Mutational analysis of a minibinder against a DUF2577 domain-containing protein

The target was a DUF2577 domain-containing protein with the sequence: MPNPVEVVKRAAVEAVEAGKPVNILFGTVLSASPLKIQVDQKSIYTSKMLILTRNVTDFEVDMTVNHSTEDKGGGSGAAAYEAHKHAYVGKKTFKVHNALKAGEKVLLIRVQQGKKFVVIDRVKGA

The starting minibinder had the sequence: GEELREMIQIAREAAREAKKLLRNLEESKKFSPEERQMVKDILDRNLEDLQRQVARLAEEEAAAAQ

Structure prediction before any mutation:
């Protein structure tokens, strides 16, 4: 089973090859603090132009130990994984360390005619 | 304010781009139903996060107005 982010990458490449350009781009993190992402040999974008999501930031989340909700009741994944930390009872605050690091590859959505970029996620394993 | 309107527009544009990508996947025969669902899930997750940012900015504006 391919990595989901790699599937998105393949989908974007396929759209361009089919003559249906999309505003989904790929970039490399040049530095994390200050955040700089290079999208091609000529374009480097800084934090003022980047919209980050939880997938690429450090953030805090309050977890309810009752993780057997229907959305994760028989399944596996990140939610089930966090439920195994049930030593936290009731609502507990967890820090999630997803901040970008230099050298990582990311997917971006170009918006506002190139004035802003939404950083979707990183390509895992790179 | 201006910042809230900008974020709303950004979220709308991102959603439009996601729909375009998903439509292209439906037209392509190179992706399985499982692969199409994977793409949809990633895009939906990120679009939801943008909506959360919009909601946070709206709350901040409402609080500042009080």
């Amino acid at each position: 089973m391919p990595n989901p982010v790699e599937v998105v990458k393949r989908a974007a490449v396929e759209a361009v090859e089919a003559g249906k350009p999309v505003n989904i781009l790929f970039g490399t993190v040049l530095s994390a603090s200050p955040l700089k992402i290079q999208v091609d040999q000529k374009s480097i974008y800084t934090s003022k132009m980047l919209i980050l999501t939880r997938n690429v930031t450090d953030f805090e989340v309050d977890m309810t130990v009752n993780h057997s909700t229907e959305d994760k009741g028989g399944g596996s994944g990140a939610a089930a994984y966090e439920a195994h930390k049930h030593a936290y009872v009731g609502k507990k605050t967890f820090k999630v360390h997803n901040a970008l690091k230099a050298g990582e590859k990311v997917l971006l959505i170009r918006v506002q005619q190139g004035k802003k970029f939404v950083v979707i996620d990183r390509v895992k394993g790179a | 304010g201006e910042e809230l309107r900008e974020m709303i527009q950004i979220a709308r544009e991102a959603a439009r781009e996601a729909k375009k990508l998903l439509r292209n996947l439906e037209e392509s025969k190179k992706f399985s139903p499982e692969e199409r669902q994977m793409v949809k899930d990633i895009l939906d997750r990120n679009l939801e996060d943008l909506q959360r940012q919009v909601a946070r900015l709206a709350e901040e504006e409402a609080a500042a107005a009080q």

All structures and changes in binding described here were predicted computationally, and none was confirmed by measurement.

The first candidate carried Lys19→Ala, and its predicted binding was essentially unchanged from that of the starting design. Position 19 lay in the binder's first helix, where neither lysine nor alanine made lasting contact with the target, which probably explains the indifference. The starting sequence remained the working design.

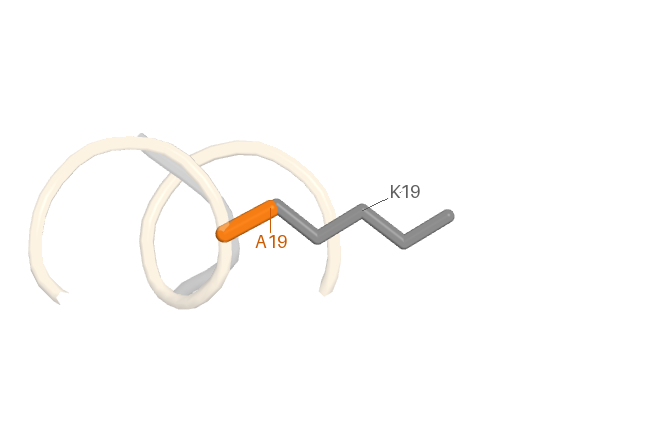
Lys19→Ala, with the old side chain in gray and the new one in orange; target residues, otherwise blue, are too distant to be drawn. These views use one predicted model apiece and draw its polar contacts as dashes; some don't hold up in repeat predictions, and the text doesn't count them.

Compared with the working design, the binder carrying Asn24→Phe/Asn46→Gly showed a large gain in predicted affinity. In the first helix, Asn24 had rested against target Ala15 and Lys20, and phenylalanine extended this contact to Glu14 and Ala18. Small alanine side chains leave a shallow nonpolar surface on a helix, which could suit an aromatic ring. In the binder's second helix, Gly46 gave up the asparagine's hydrogen bond to target Thr53 and only grazed Ile120. The new aromatic packing was a plausible source of the gain, but the mutations were not tested separately. Both entered the working design.

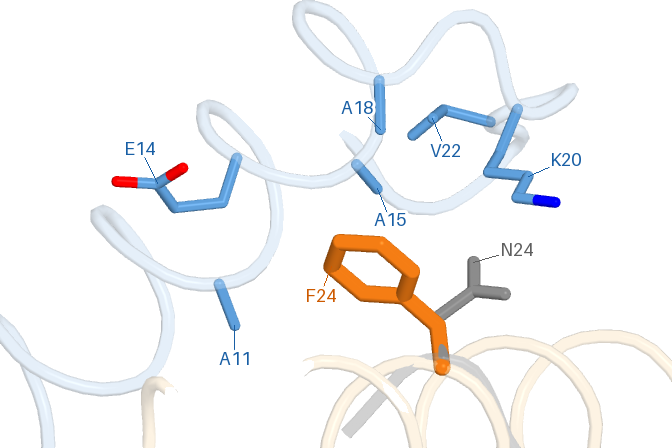
Asn24→Phe beside target Ala11, Glu14, Ala15, Ala18 and Lys20.

Ala14→Tyr/Met38→Glu was predicted to render the binder less potent and was not kept. Tyr14, in the first helix, added target Val118 to the alanine's contact with Ile109. Glu38, in the second helix, stayed against target Pro4 but exchanged Pro2 for Met1, and the salt bridge from binder Arg45 to target Asp121 disappeared. Either crowding at position 14 or a charge beside the target's nonpolar N-terminal residues could have been responsible.

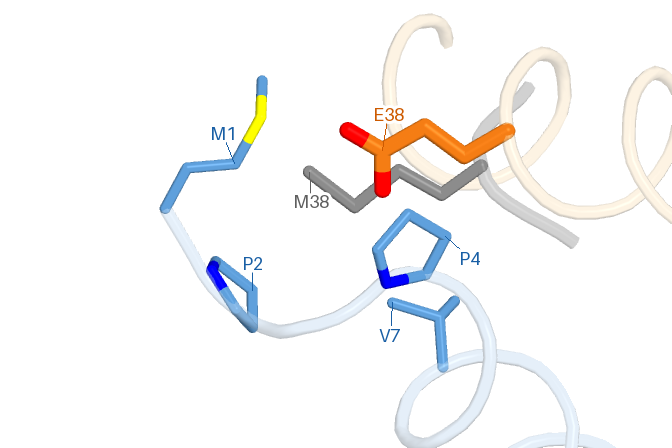
Met38→Glu beside target Met1, Pro2, Pro4 and Val7.

With Asp49→Asn, the binder was expected to bind the target worse. Asp49, in the second helix, had lain against target Thr53 and Arg54 and formed a hydrogen bond to the Arg54 backbone. Asparagine bonded to target Asn55 instead. Because the two side chains are similar in size, the result suggested that a carboxylate suited this arginine-bearing loop better than a neutral amide. Aspartate was retained.

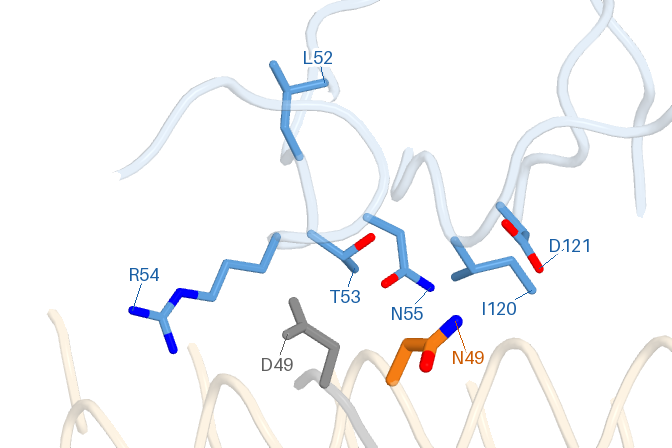
Asp49→Asn with target Thr53, Arg54 and Asn55 among its neighbours.

The predicted effect of Ala14→Phe was weaker binding. Whereas alanine touched only target Ile109, the ring also reached Val118 and Ile120. These added hydrophobic contacts did not explain the loss, although a large residue here may have disturbed how the helix sat on the target's strands. Alanine stayed in the working design.

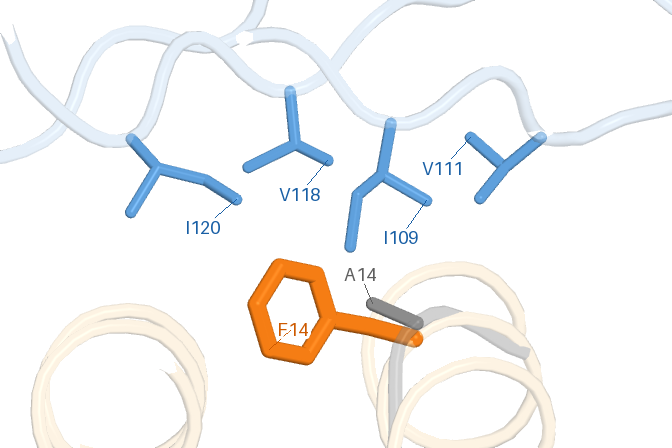
Ala14→Phe against target Ile109, Val111, Val118 and Ile120.

Relative to the working design, Leu43→Val/Leu50→Tyr bound far worse in the predictions and was discarded. Both positions lay in the second helix. The shorter Val43 lost the leucine's contact with target Ile24 and scarcely reached Leu107 and Ile120, while Tyr50 left target Val118 for Ile51. Each mutation thus removed a leucine from an aliphatic partner, which probably loosened the hydrophobic fit, though their separate costs were unknown.

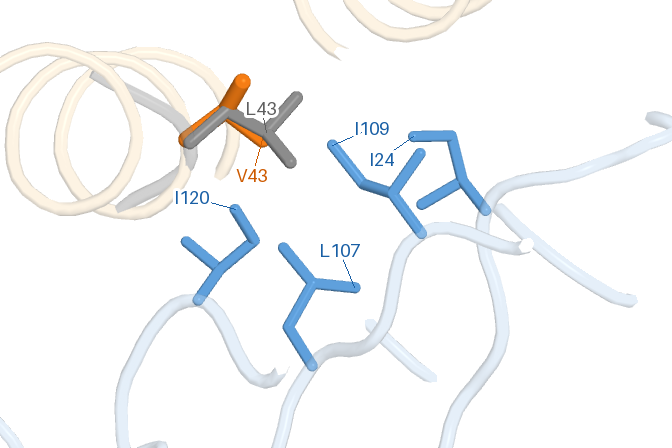
Leu43→Val near target Ile24, Leu107, Ile109 and Ile120.

For Leu21→Asp/Leu50→Phe, computed binding deteriorated, and neither mutation was adopted. Leu21, in the first helix, had packed against target Ala11 and Ile24. Aspartate lost the Ala11 contact and formed hydrogen bonds to the target's Asn23 side chain and the backbone of Asn23 and Ile24. Phe50 kept target Val118 and added Ile51 and Thr53. The new hydrogen bonds may not have repaid the cost of removing a carboxylate from water, but the larger residue at position 50 could also have contributed.

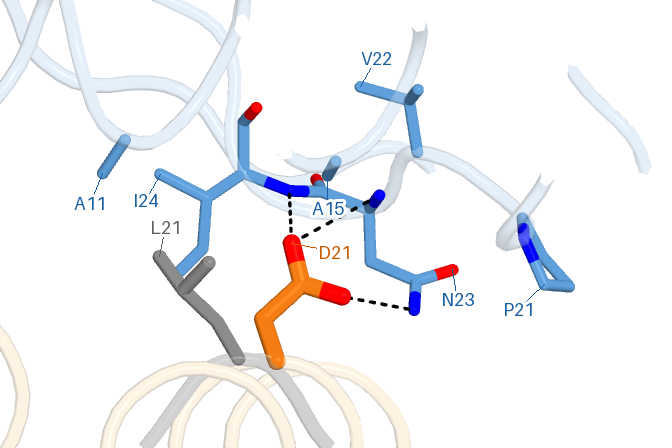
Leu21→Asp beside target Ala11, Pro21, Asn23 and Ile24.

The binder carrying Lys30→Phe/Phe31→Gln showed a large loss of predicted affinity. In the loop between the binder's helices, Lys30 had formed a salt bridge with target Glu14 and, through its backbone, a hydrogen bond to Arg10, while Phe31 covered target Arg10, Ala11 and Glu14. Afterwards, Phe30 simply leaned on Glu14, and Gln31 made only glancing contact with Arg10. Moving the ring by one position apparently replaced neither the charge pair nor the original packing, so the loop was left as it was.

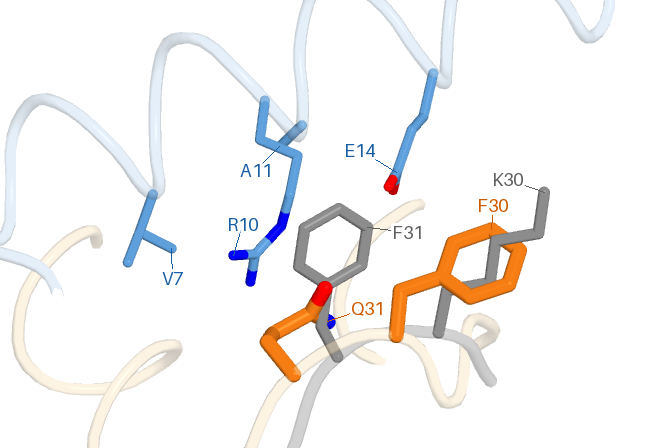
Lys30→Phe/Phe31→Gln with target Val7, Arg10, Ala11 and Glu14.

Glu6→Lys/Arg52→Ile made the binder less potent in the predictions and was set aside. Glu6, in the first helix, had only brushed target Lys116, and lysine found no stable partner. Arg52, in the second helix, had packed against target Arg54 despite their like charges, whereas isoleucine hardly reached it. Lost packing may have outweighed the relief of repulsion, or the new positive charge near target Lys116 may have been unfavourable.

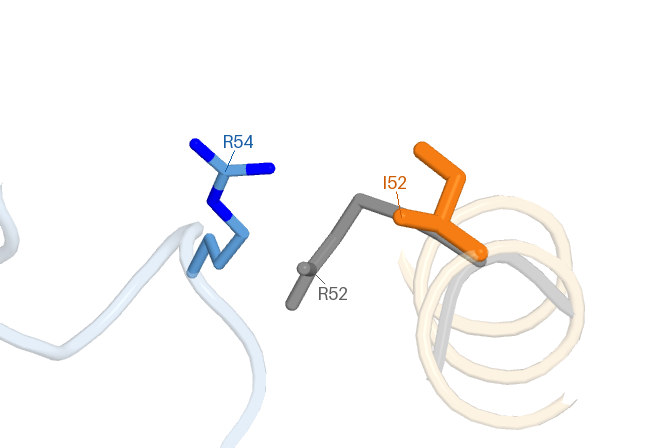
Arg52→Ile next to target Arg54.

When Asp49→Ser was introduced, the binder was predicted to bind worse. Serine preserved the hydrogen bond to the target's Arg54 backbone but lost the packing against Thr53 and Arg54. As with asparagine, binder Arg52 also stopped packing against target Arg54, and binder Glu13 lost its bond to the side chain of target Gln112. The backbone bond alone therefore seemed insufficient, and both replacements pointed to a role for the negative charge. Asp49 was again kept.

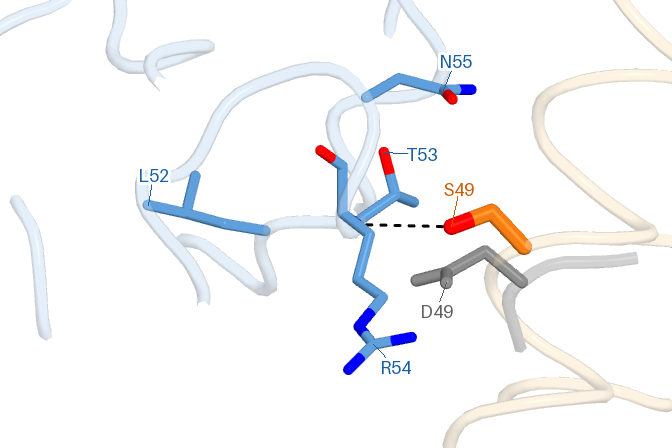
Asp49→Ser beside target Leu52, Thr53, Arg54 and Asn55.

The computed effect of Arg52→Phe/Gln53→Met was much weaker binding, and the pair was rejected. Phe52 remained against target Arg54 without the charge repulsion, but neighbouring Met53 could not reproduce the glutamine's hydrogen bond to the backbone of target Leu52. Binder Ile10 also lost target Ile51 and Val111, and binder Leu50 moved from target Val118 to Ile120. Loss of a polar anchor may have let the helices shift, although neither mutation was isolated.

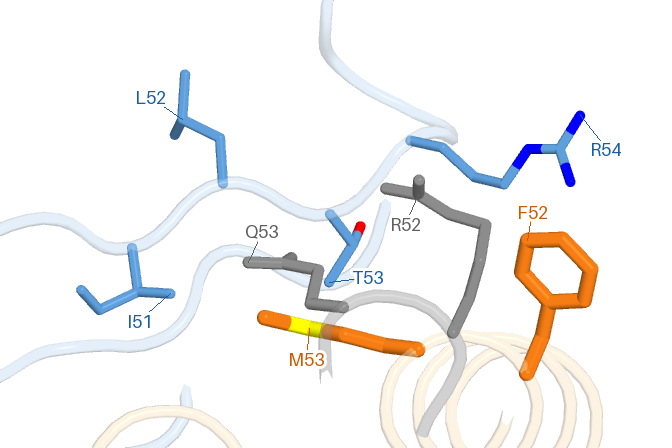
Arg52→Phe/Gln53→Met along target Ile51, Leu52, Thr53 and Arg54.

Relative to the working design, Glu13→Asn/Ala14→Leu was predicted to bind worse and was not carried forward. In the first helix, the shorter Asn13 still touched target Val111 and bonded to the Gln112 side chain, but no longer to its backbone. Leu14 added target Ile120 to the existing Ile109 contact, while binder Arg45 lost its salt bridge to target Asp121. The result agreed with a preference for a small residue at position 14, though the missing backbone bond offered another explanation.

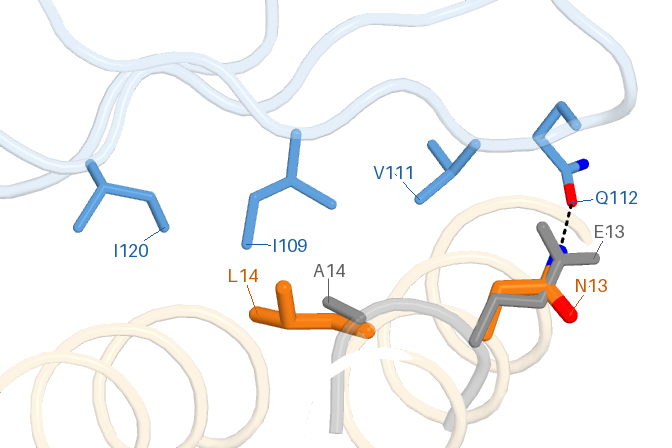
Glu13→Asn/Ala14→Leu with target Ile109, Val111, Gln112 and Ile120.

For Glu13→Tyr/Ile42→Gln, predicted binding deteriorated sharply, leaving the working design unaltered. Tyr13 stayed on target Val111 but lost the glutamate's hydrogen bonds to Gln112. In the second helix, Ile42 had sat loosely among mostly nonpolar target residues, including Val8, Leu107 and Ile120, and glutamine settled against Val8. The broken bonds and a polar amide in hydrophobic surroundings were both plausible costs.

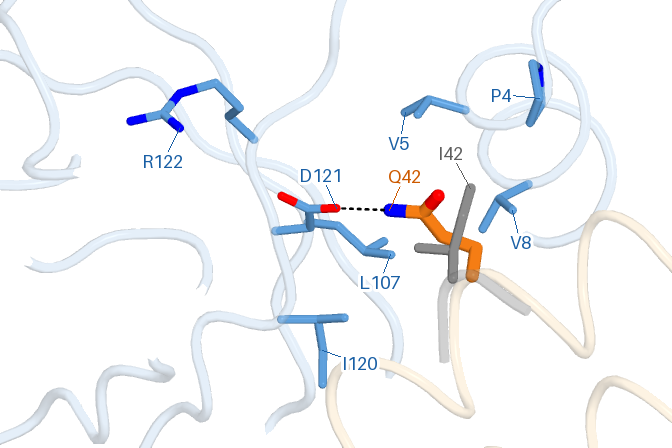
Ile42→Gln among target Pro4, Val8, Leu107, Ile120 and Asp121.

The binder carrying Leu25→Val showed no appreciable change in predicted affinity. Leu25, in the first helix, had rested on target Ala11, which the shorter valine only skimmed. Close packing at this spot thus appeared dispensable, but valine offered no clear advantage and leucine was retained.

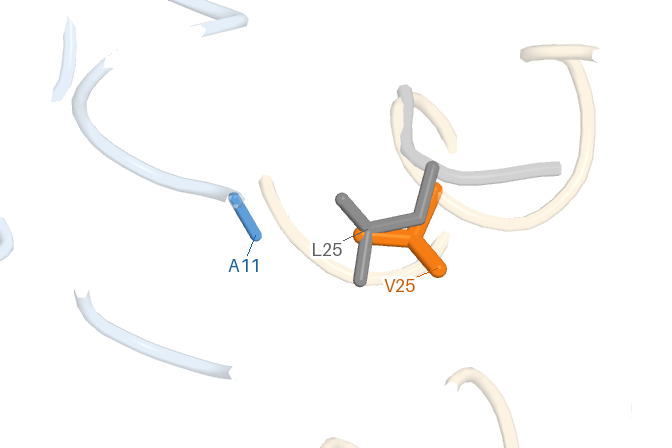
Leu25→Val opposite target Ala11.

Glu17→Leu/Leu50→Phe was expected to render the binder less potent and was dropped. Leu17, in the first helix, maintained packing against target Asn23 and Ile109 but could not form the glutamate's hydrogen bond to Asn23. Phe50 again spread over target Ile51, Thr53 and Val118, while binder Asp49 lost contact with Thr53. Both candidates containing Phe50 had fared worse, which cast suspicion on the ring, but each carried another potentially costly mutation.

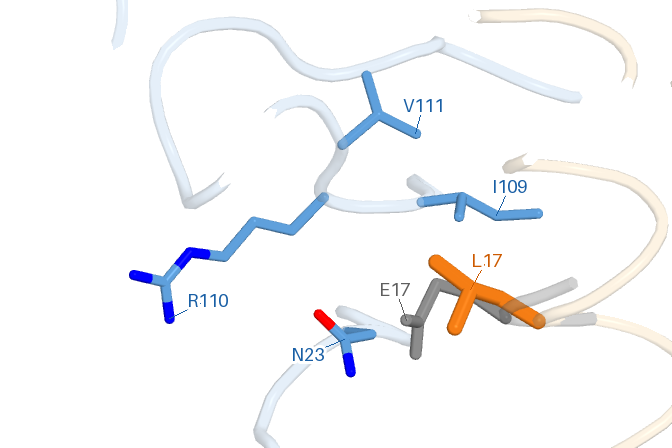
Glu17→Leu beside target Asn23, Ile109, Arg110 and Val111.

With Arg52→Trp, the binder was predicted to bind the target better, and the mutation joined the working design. Tryptophan preserved the packing against target Arg54 while removing the like charge, and its broad indole ring is well suited to a cation–π interaction with arginine. This reading fitted the earlier variants, since isoleucine had given up the packing and phenylalanine had been tested only alongside the loss of binder Gln53, which could have masked any benefit.

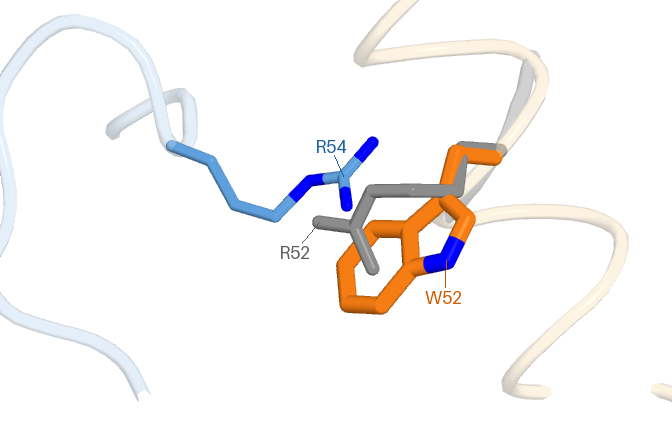
Arg52→Trp next to target Arg54.

The best design overall combined Asn24→Phe/Asn46→Gly/Arg52→Trp. It was predicted to bind far better than the starting design, its interface was modelled with confidence, and its sequence was: GEELREMIQIAREAAREAKKLLRFLEESKKFSPEERQMVKDILDRGLEDLQWQVARLAEEEAAAAQ

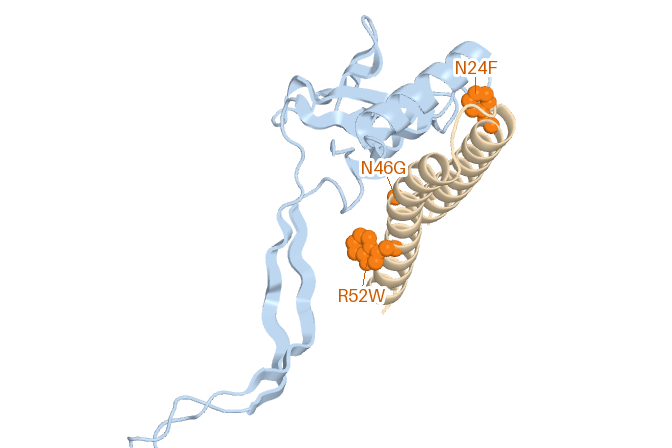
The final complex, with the target in pale blue, the binder in pale orange and the side chains that differ from the start as orange spheres.

Taken together, the predictions favoured aromatic residues at two binder sites: tryptophan at position 52, against target Arg54, and phenylalanine at position 24, over target Ala15 and Ala18, the latter tested only together with Gly46. They also favoured a negative charge at position 49, where aspartate formed a salt bridge with target Arg54 in the final model, and a small residue at position 14, facing target Ile109.

Paired mutations gave less direct support for the remaining positions. The predictions favoured keeping binder Leu21, Leu43 and Leu50 on the target's aliphatic strand residues and binder Phe31 on its helix. They likewise favoured polar side chains able to reach specific partners, with binder Glu13, Glu17, Lys30 and Gln53 meeting target Gln112, Asn23, Glu14 and the Leu52 backbone, respectively. Binder positions 19 and 25 tolerated the smaller residues tried. On this evidence, the changes to avoid were enlarging position 14, neutralising position 49, placing polar groups at the hydrophobic contacts, and trading an established hydrogen bond or salt bridge for packing alone.